# Substitutions in an antibody Fv against an NADH dehydrogenase subunit

The target was NADH dehydrogenase [ubiquinone] 1 beta subcomplex subunit 7 from *Harpegnathos saltator*.

Target sequence: MLVSEEDMIAAKIPLNKRDFCAHKYMDLLECQRHHYPFMLKCAHEKHEYHHCLADDAVLRLKEYERERRLLERKKRIQATAA

Starting Fv, with each chain numbered sequentially: VH: EVQLVESGGGLVQPGGSLRLSCAASEFNIEYSYMSWVRQAPGKGLEWVSVITSSGRIYYADSVKGRFTISRDNSKNTLYLQMNSLRAEDTGVYYCARKLLFRLDYWGQGTLVTVSS VL: DIQMTQSPSSLSASVGDRVTITCQASQDVRYLLNWYQQKPGKAPKLLIFDATNLYTGVPSRFSASGSGTDFTFTISSLQPEDIATYYCHQSLGYPLTFGQGTRLEIK

Modelled complex:
């Protein structure tokens, strides 16, 4: 987490936005509040937020696959020792 | 606990330069908005500058062209380079974190005195 | 630029009194208005953000209301430790601007 849970709570970030990309979500909120009601001025911040979400999803899938492979290797090693 | 510790203040002659530092702990300034706020002796608070997490920078008109805000993310340190200093720049300079629309953590400040 | 005007500039009150400070913005700042407390020789401390929300650890005797251009900050029952200067601060637009401050003293 690049933003602490304490900071996300203090900023009143919605529960479903309290993830690795919260800092980009906060950039988007800053821009939207500053330019309200002309939300189209925040296209860059919106793009950056969605790009972060996509990158995070890919990273989490890679970590899941790595952990799965390590667990399978560990089970194989334990089985051959028996 | 979040801490902000300013340093680099001192006595300087008009036209001189100073560089202020603000060391941050317990949060990462790279993903935060960081601000400088100053206070002349016996006077109110005046916002000076902010750097956003994306590196966008804003200045008060009174310092634009003379002051430069920057950061070194590897040292988790915020800077304020102050050039062409004037007597009116005298005051306590606070480093503050901006969490969305509020300044939630402040350092204790460093005094800058611009005097002949 | 958005100018913030506080009233009064100073006031004197007794322990237990209800204290009210007002802040007026030169333009609509919606709910993007904060209140800070600064005790002598100390850094400011955030008390209230987004017009009405108490910051973590702030006593419930502090409250605030308003939106747009007219904002009110209230201490329901003044305590000796509340001696300070209080500032409002708009965060809608750059440059960020503070009110001139209200110095609060005990009679």
């Amino acid at each position: 987490m690049l933003v602490s849970e304490e900071d996300m709570i203090a900023a009143k970030i919605p529960l479903n936005k309290r993830d690795f990309c919260a800092h980009k979500y906060m950039d988007l909120l800053e821009c939207q509040r500053h330019h309200y009601p002309f939300m189209l001025k925040c296209a860059h911040e919106k793009h950056e937020y969605h790009h972060c979400l996509a990158d995070d999803a890919v990273l989490r899938l890679k970590e899941y696959e790595r952990e799965r492979r390590l667990l399978e290797r560990k089970k194989r090693i334990q089985a051959t020792a028996a | 606990e979040v801490q902000l510790v300013e340093s680099g203040g001192g006595l300087v002659q008009p036209g001189g330069s100073l560089r202020l530092s603000c060391a941050a702990s317990e949060f990462n300034i790279e993903y935060s908005y960081m601000s400088w706020v100053r206070q002349a002796p016996g006077k109110g608070l005046e916002w000076v500058s902010v750097i956003t997490s994306s590196g966008r920078i804003y200045y008060a008109d009174s310092v634009k062209g003379r002051f430069t805000i920057s950061r070194d993310n590897s040292k988790n340190t915020l800077y304020l380079q102050m050039n062409s200093l004037r007597a009116e720049d005298t005051g306590v300079y606070y480093c503050a974190r901006k969490l969305l629309f509020r300044l939630d953590y402040w350092g204790q400040g460093t005094l800058v005195t611009v005097s002949s | 630029d958005i100018q913030m005007t506080q009233s009064p500039s100073s006031l004197s009150a007794s322990v237990g009194d209800r204290v009210t400070i007002t802040c007026q913005a030169s333009q609509d700042v919606r709910y993007l208005l904060n209140w800070y407390q600064q005790k002598p020789g100390k850094a400011p401390k955030l008390l209230i953000f987004d017009a009405t929300n108490l910051y973590t650890g702030v006593p419930s005797r502090f409250s605030a209301s308003g939106s747009g251009t007219d904002f009110t900050f209230t201490i329901s029952s003044l305590q000796p430790e509340d001696i300070a200067t209080y500032y409002c601060h708009q965060s809608l637009g750059y440059p960020l601007t503070f009110g001139q401050g209200t110095r609060l003293e005990i009679k």

All structures and outcomes described here were computed by structure prediction, and binding was never measured.

## The heavy-chain loops and light-chain contacts

Trial 1 combined heavy I57T, heavy L100F and light R30Y. Heavy I57 had no consistent contact, heavy L100 rested against target A11 and M26, and light R30 touched target Y36 near the similarly charged R33. The variant ranked lower, so the starting design remained the parent, the best design so far. No reliable pose emerged, leaving the responsible substitution unidentified.

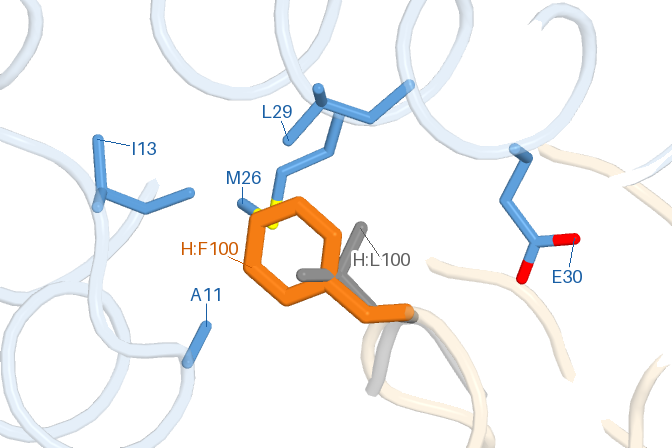
Heavy L100F, overlaid on the parent's pose near target A11 and M26, with the old side chain gray, the new one orange and target residues blue. Dashes in these pictures mark polar contacts in a single prediction; the discussion ignores those that don't recur across predictions.

Trial 2 paired heavy Y31T with heavy S53V. The tyrosine had lain against target L2 and H23, and the serine had hydrogen-bonded to target D27. The modelled interaction became stronger, and both substitutions were kept. Heavy T31 retained the same neighbours, heavy V53 packed against target D27, and heavy S54 gained hydrogen bonds to target D27 and E45. Better placement of that serine between two acids may have outweighed the lost bond, though neither substitution was tested alone.

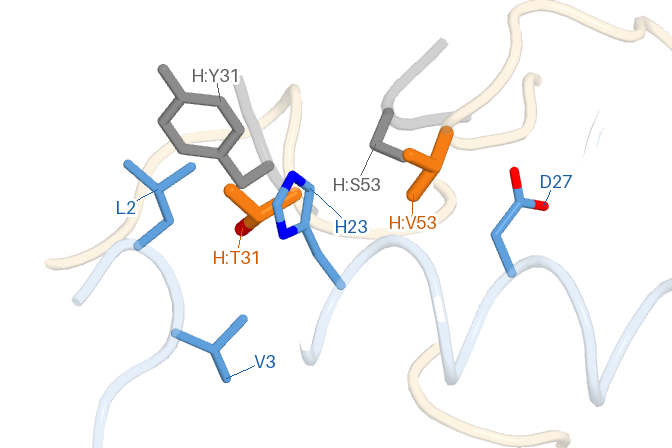
Heavy Y31T and S53V with target L2, V3, H23 and D27.

In trial 3, light N53T replaced an asparagine that hydrogen-bonded to target K12. The ranking was essentially unchanged, and the parent was retained. The shorter threonine scarcely reached the lysine, suggesting that this bond contributed little.

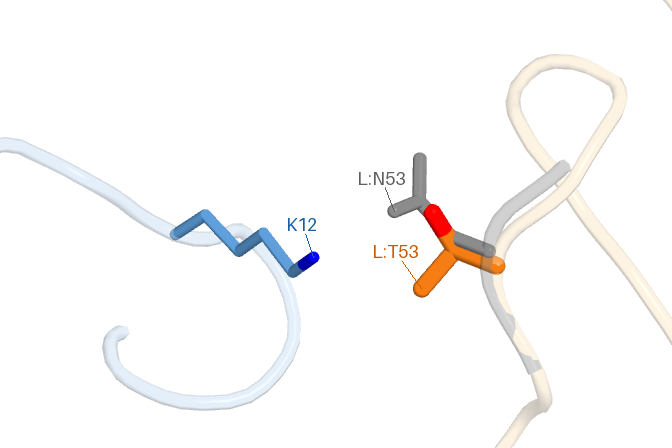
Light N53T beside target K12.

Trial 4 introduced heavy S32Y where the serine had made no persistent target contact. This design ranked higher and became the parent. The tyrosine packed against target V3 and D7 and hydrogen-bonded to D7, while heavy T31 gained a bond to the backbone of target L2. The ring probably spanned a gap that serine could not, supplying both a packing surface and a hydroxyl for the aspartate.

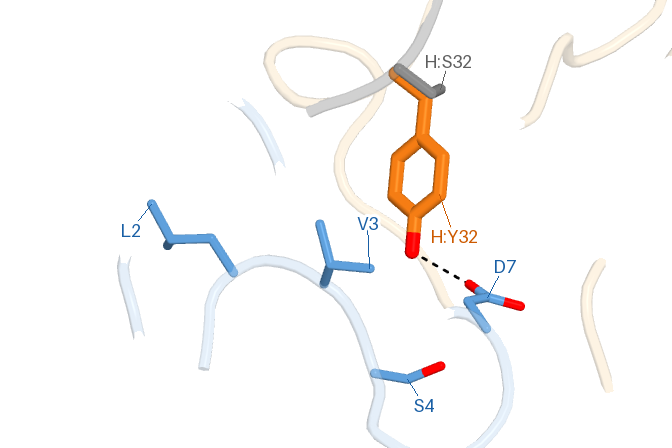
Heavy S32Y with target L2, V3, S4 and D7.

## The loops around target R33 and H34

Trial 5 changed adjacent CDR-L3 residues through light L92Y and G93D. The leucine's backbone had hydrogen-bonded to target H34, which the glycine only grazed. The modelled interaction stayed about the same, and the pair was not adopted. Light Y92 packed against and hydrogen-bonded to target R33, while light D93 remained marginal to target H34. One contact may simply have been exchanged for another of similar value.

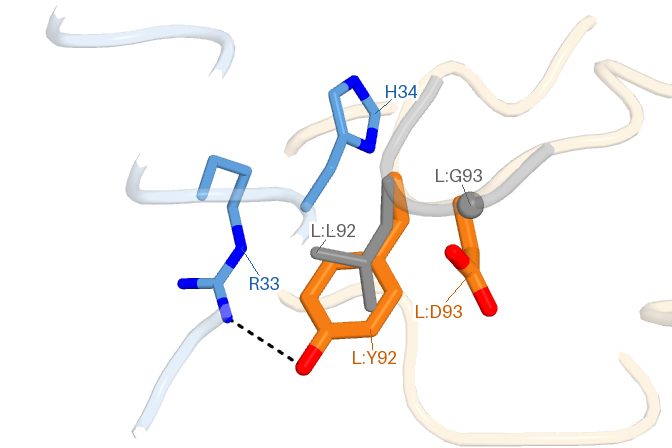
Light L92Y and G93D near target R33 and H34.

Trial 6 combined light L92Y with heavy F101S and light Y55Q. Heavy F101 had packed against target E30 and R33, with a backbone hydrogen bond to E30. Light L92 had its backbone bond to target H34, and light Y55 had no regular partner. The variant ranked higher, and all three substitutions were carried forward.

Heavy S101 and light Y92 only skimmed the target, and light Q55 made no steady contact. The backbone of light S91 gained a bond to target R33, but heavy K98 moved near that same positive residue, and packing on target L29 and K12 was lost. Removing the phenyl ring may have let the loops settle differently, although the contacts did not clearly explain the gain.

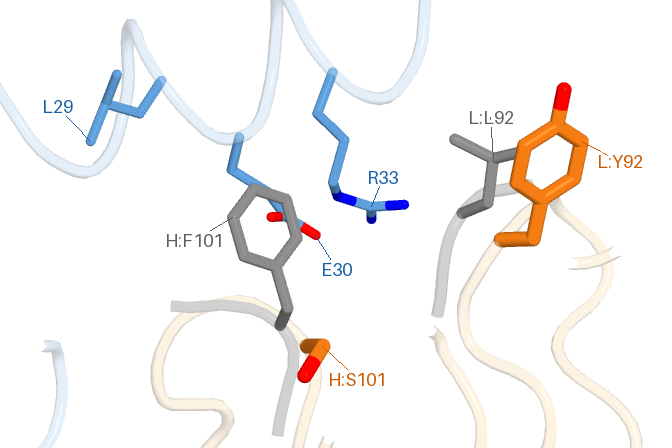
Heavy F101S and light L92Y with target L29, E30 and R33.

## The acidic surface at target D7, D27, E30 and E45

Trial 7 tested heavy V53Y at the valine lying against target D27. The modelled interaction became much weaker, and the valine was kept. The variant could not be placed with confidence. Since both serine and valine had been accommodated, tyrosine was probably too bulky for this site.

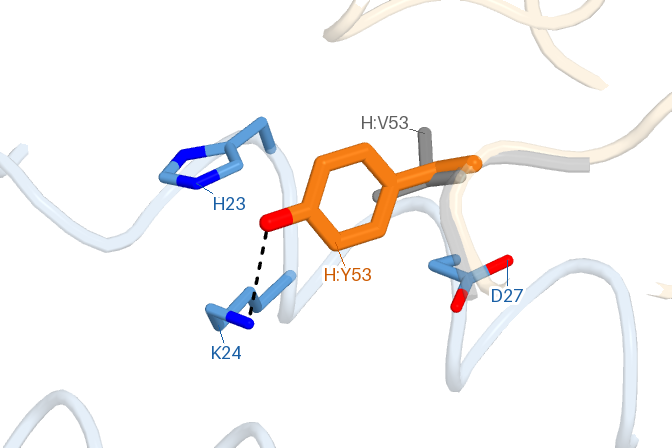
Heavy V53Y near target H23, K24 and D27.

Trial 8 brought together heavy Y33D, L100I and D104Y. Heavy Y33 had hydrogen-bonded to target D27 and packed against D27 and E30. Heavy L100 touched target A11 and M26, and heavy D104 sat near the like-charged target D7. The combination ranked lower and was dropped.

Heavy Y104 packed against and bonded to target D7, and heavy I100 touched target M26 and E30. However, heavy D33 placed a negative charge beside target D27, and heavy K98 lost its salt bridge to target E30. These costs plausibly exceeded any relief of repulsion at target D7.

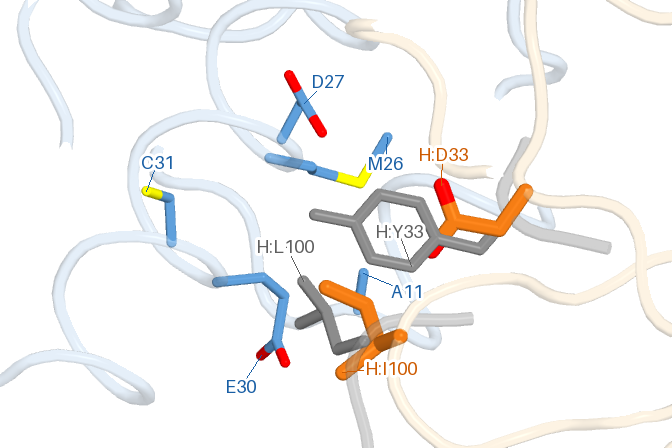
Heavy L100I and Y33D with target A11, M26, D27 and E30.

In trial 9, heavy S54N altered the serine that hydrogen-bonded to target D27 and E45. The modelled interaction weakened, so serine stayed. Asparagine bonded to target K24 and D27 and touched E48, but gave up the backbone bond to D27 and the contacts with E45. A short hydroxyl side chain apparently bridged the two acids better than a longer amide.

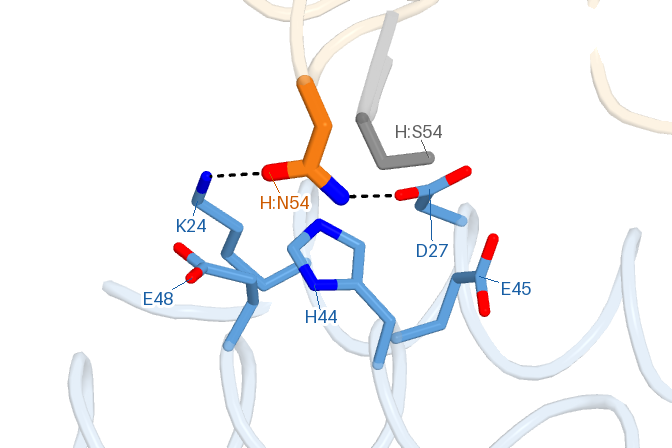
Heavy S54N among target K24, D27, E45 and E48.

Trial 10 comprised heavy Y32I, heavy Y33E and light S91W. Heavy Y32 had engaged target V3 and D7, heavy Y33 had engaged target D27 and E30, and the light S91 backbone had bonded to target R33. This variant ranked below the parent and was set aside. The isoleucine hardly reached target D7, and the glutamate lay close to both target D27 and E30. The tryptophan packed against target R33 and made a backbone bond to H34, but this seemingly did not offset the repulsion and lost tyrosine contacts.

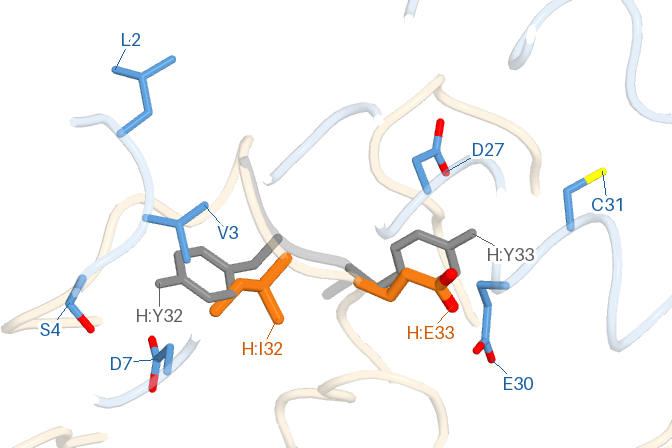
Heavy Y33E and Y32I with target V3, D7, D27 and E30.

## CDR-H1 and its partners across the interface

Trial 11 applied heavy T31N, R97Y and S101T. Heavy T31 had touched target L2 and H23 and bonded to the L2 backbone, heavy R97 formed a salt bridge with target D7, and heavy S101 brushed target E30. The design ranked far lower and was not kept. No dependable pose was obtained. Removing the charge paired with target D7 was a plausible cause, but the three effects could not be separated.

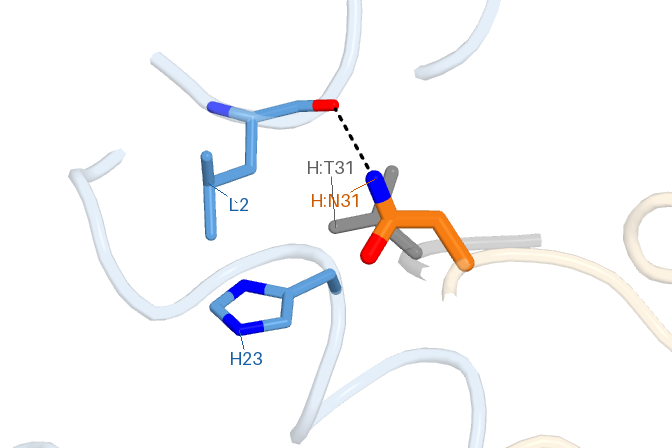
Heavy T31N beside target L2 and H23.

Trial 12 joined the reversion heavy T31Y to light L32F. The threonine had contacted target L2 and H23, and the leucine had rested on target R33. A stronger modelled interaction resulted, making this the parent. Both rings kept their predecessors' packing partners. The threonine's bond to the target L2 backbone disappeared, while heavy Y32 gained one to the backbone of target S4. Broader aromatic surfaces may have fitted these sites better, including the flat guanidinium of target R33, but the gain belonged to the pair.

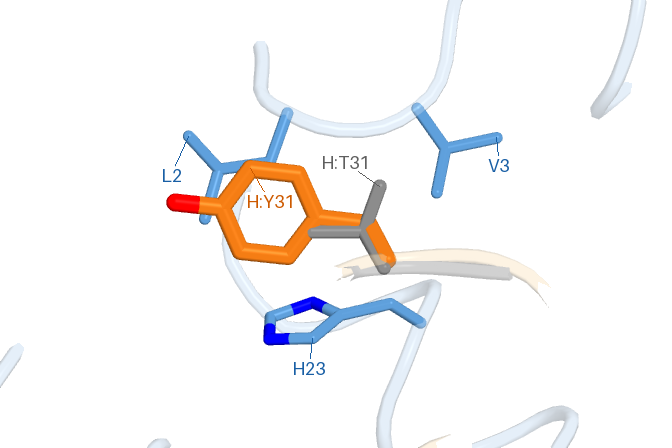
Heavy T31Y with target L2, V3 and H23.

## The heavy-chain loops along the target helices

Trial 13 combined heavy S54K and R102E. The serine had bridged target D27 and E45, and the arginine had hydrogen-bonded to the backbone of target A10. The modelled interaction was far weaker, and the parent stood. Without a trustworthy pose, the cause remained uncertain. Lysine may have been too long despite its complementary charge, and glutamate could not donate a hydrogen bond as arginine had.

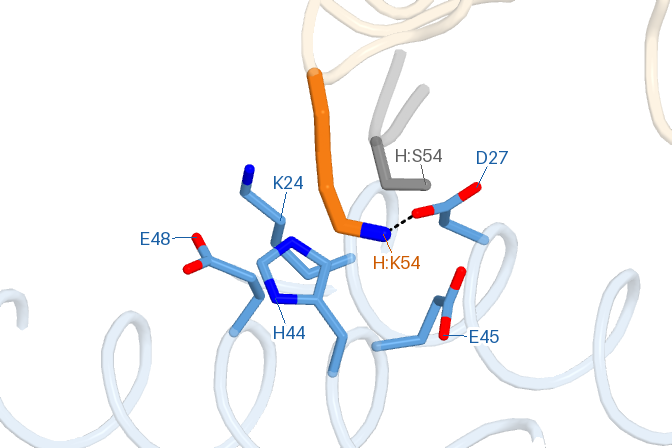
Heavy S54K near target K24, D27, E45 and E48.

In trial 14, heavy S101Y replaced a serine in only glancing contact with target E30 and R33. The variant ranked lower and was discarded. Tyrosine packed against both residues, and other contacts appeared, including light F49 with target K12, so the contacts alone did not explain the decline. Together with trial 6, the result suggested that a ring here hindered the overall fit.

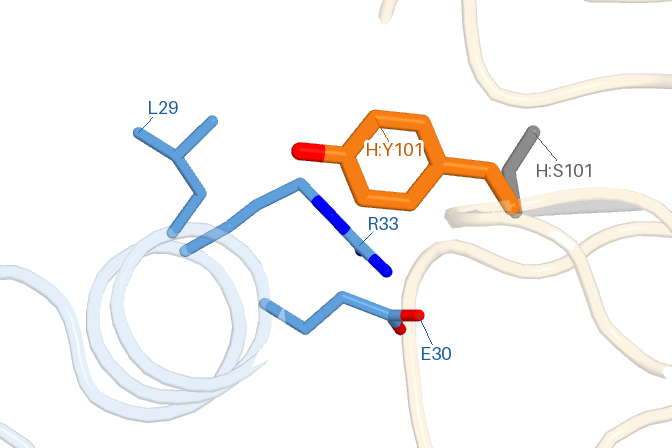
Heavy S101Y with target L29, E30 and R33.

Trial 15 paired heavy Y32L with heavy S54K. The tyrosine had contacted target V3, S4 and D7, while the serine linked target D27 and E45. The ranking fell far below the parent's, and neither substitution was retained. Lysine formed a salt bridge with target E45, but leucine only grazed target D7 and M26, and heavy Y33 and V53 lost their packing against target D27. One new charge pair apparently could not replace two sets of closely fitted contacts.

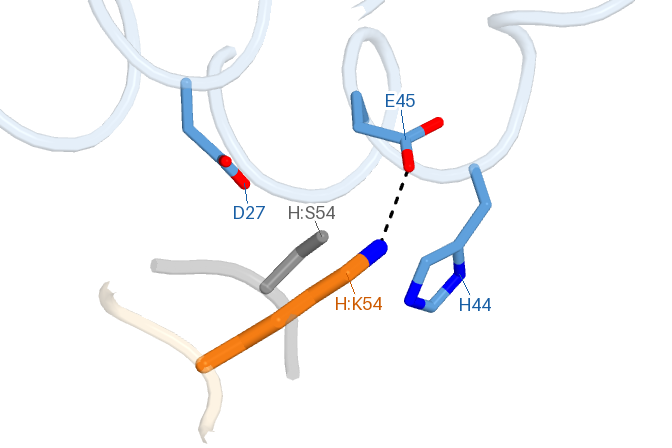
Heavy S54K with target D27, H44 and E45.

Trial 16 tested heavy S101P, again at the serine that skimmed target E30 and R33. The modelled interaction weakened sharply, and serine was retained. Proline touched the same residues just as lightly, so the contacts offered little explanation. Its constrained backbone and missing amide hydrogen may have disfavoured the conformation that CDR-H3 needed.

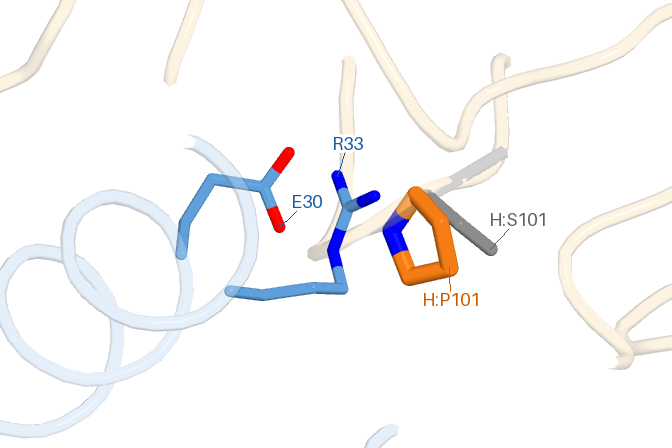
Heavy S101P beside target E30 and R33.

Trial 17 introduced heavy Y32D and light G93I. The tyrosine had packed against target V3 and D7 and bonded to S4 and D7, whereas the glycine scarcely met target H34. The pair ranked much lower and was not adopted. No confident placement was found. Aspartate would have removed the ring and brought a negative charge near target D7, although a cost from replacing the flexible glycine could not be excluded.

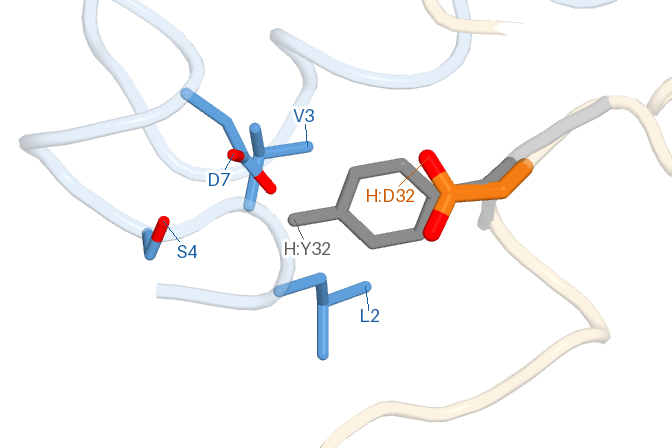
Heavy Y32D near target L2, V3, S4 and D7.

Trial 18 combined heavy Y33H and S54D. Both original residues had hydrogen-bonded to target D27, with the tyrosine also touching target E30 and the serine bonding to target E45. The modelled interaction became much weaker, leaving the parent in place. The pose was unresolved, but an aspartate between two target acids would probably have been repelled, and histidine may have lacked the reach of tyrosine.

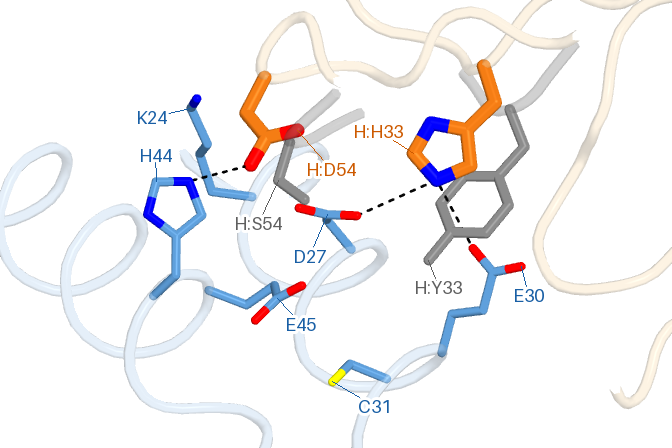
Heavy S54D and Y33H with target D27, E30 and E45.

## The whole interface

The best design was that of trial 12, which ranked far higher than the start and had a moderately confident predicted interface. It carried heavy S32Y, S53V and F101S with light L32F, Y55Q and L92Y. Heavy position 31 had returned to tyrosine.

Final Fv: VH: EVQLVESGGGLVQPGGSLRLSCAASEFNIEYYYMSWVRQAPGKGLEWVSVITVSGRIYYADSVKGRFTISRDNSKNTLYLQMNSLRAEDTGVYYCARKLLSRLDYWGQGTLVTVSS VL: DIQMTQSPSSLSASVGDRVTITCQASQDVRYFLNWYQQKPGKAPKLLIFDATNLQTGVPSRFSASGSGTDFTFTISSLQPEDIATYYCHQSYGYPLTFGQGTRLEIK

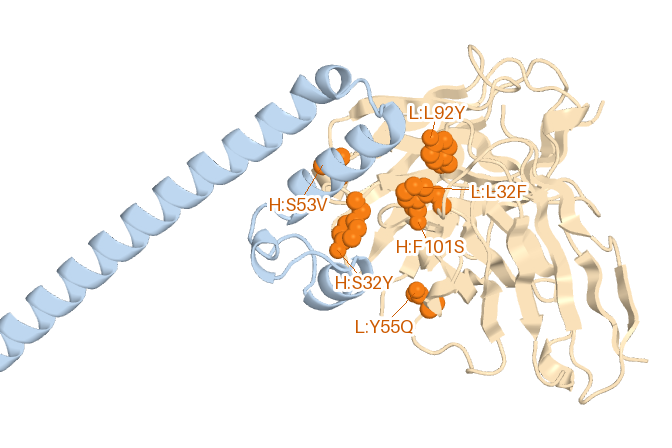
The final complex, with the target pale blue, the binder pale orange and side chains that differ from the start as orange spheres.

The predictions favoured a binder that met this target's acids with hydroxyl groups and well-placed positive charges, mostly from the heavy chain. Single substitutions gave the clearest preferences: tyrosine at heavy 32 to reach target V3 and D7, a compact residue at heavy 53, serine at heavy 54 to bridge target D27 and E45, and a small, flexible residue at heavy 101.

Other features were supported by modelled contacts or combined substitutions. Heavy Y33 engaged target D27 and E30, while heavy R56, R97 and K98 paired with target E45, D7 and E30, respectively. Leucines at heavy 99 and 100 covered the nonpolar target A11 and M26. Heavy Y31 rested on target L2 and H23, and light F32 and CDR-L3 met target R33 and H34.

The predictions disfavoured tyrosine at heavy 53, asparagine at heavy 54, and tyrosine or proline at heavy 101. Every variant with an acid at heavy 32, 33 or 54, an aliphatic residue at heavy 32, or lysine at heavy 54 also ranked lower, though always alongside other substitutions. Added contacts and complementary charge appeared insufficient unless the side chain also suited the space available.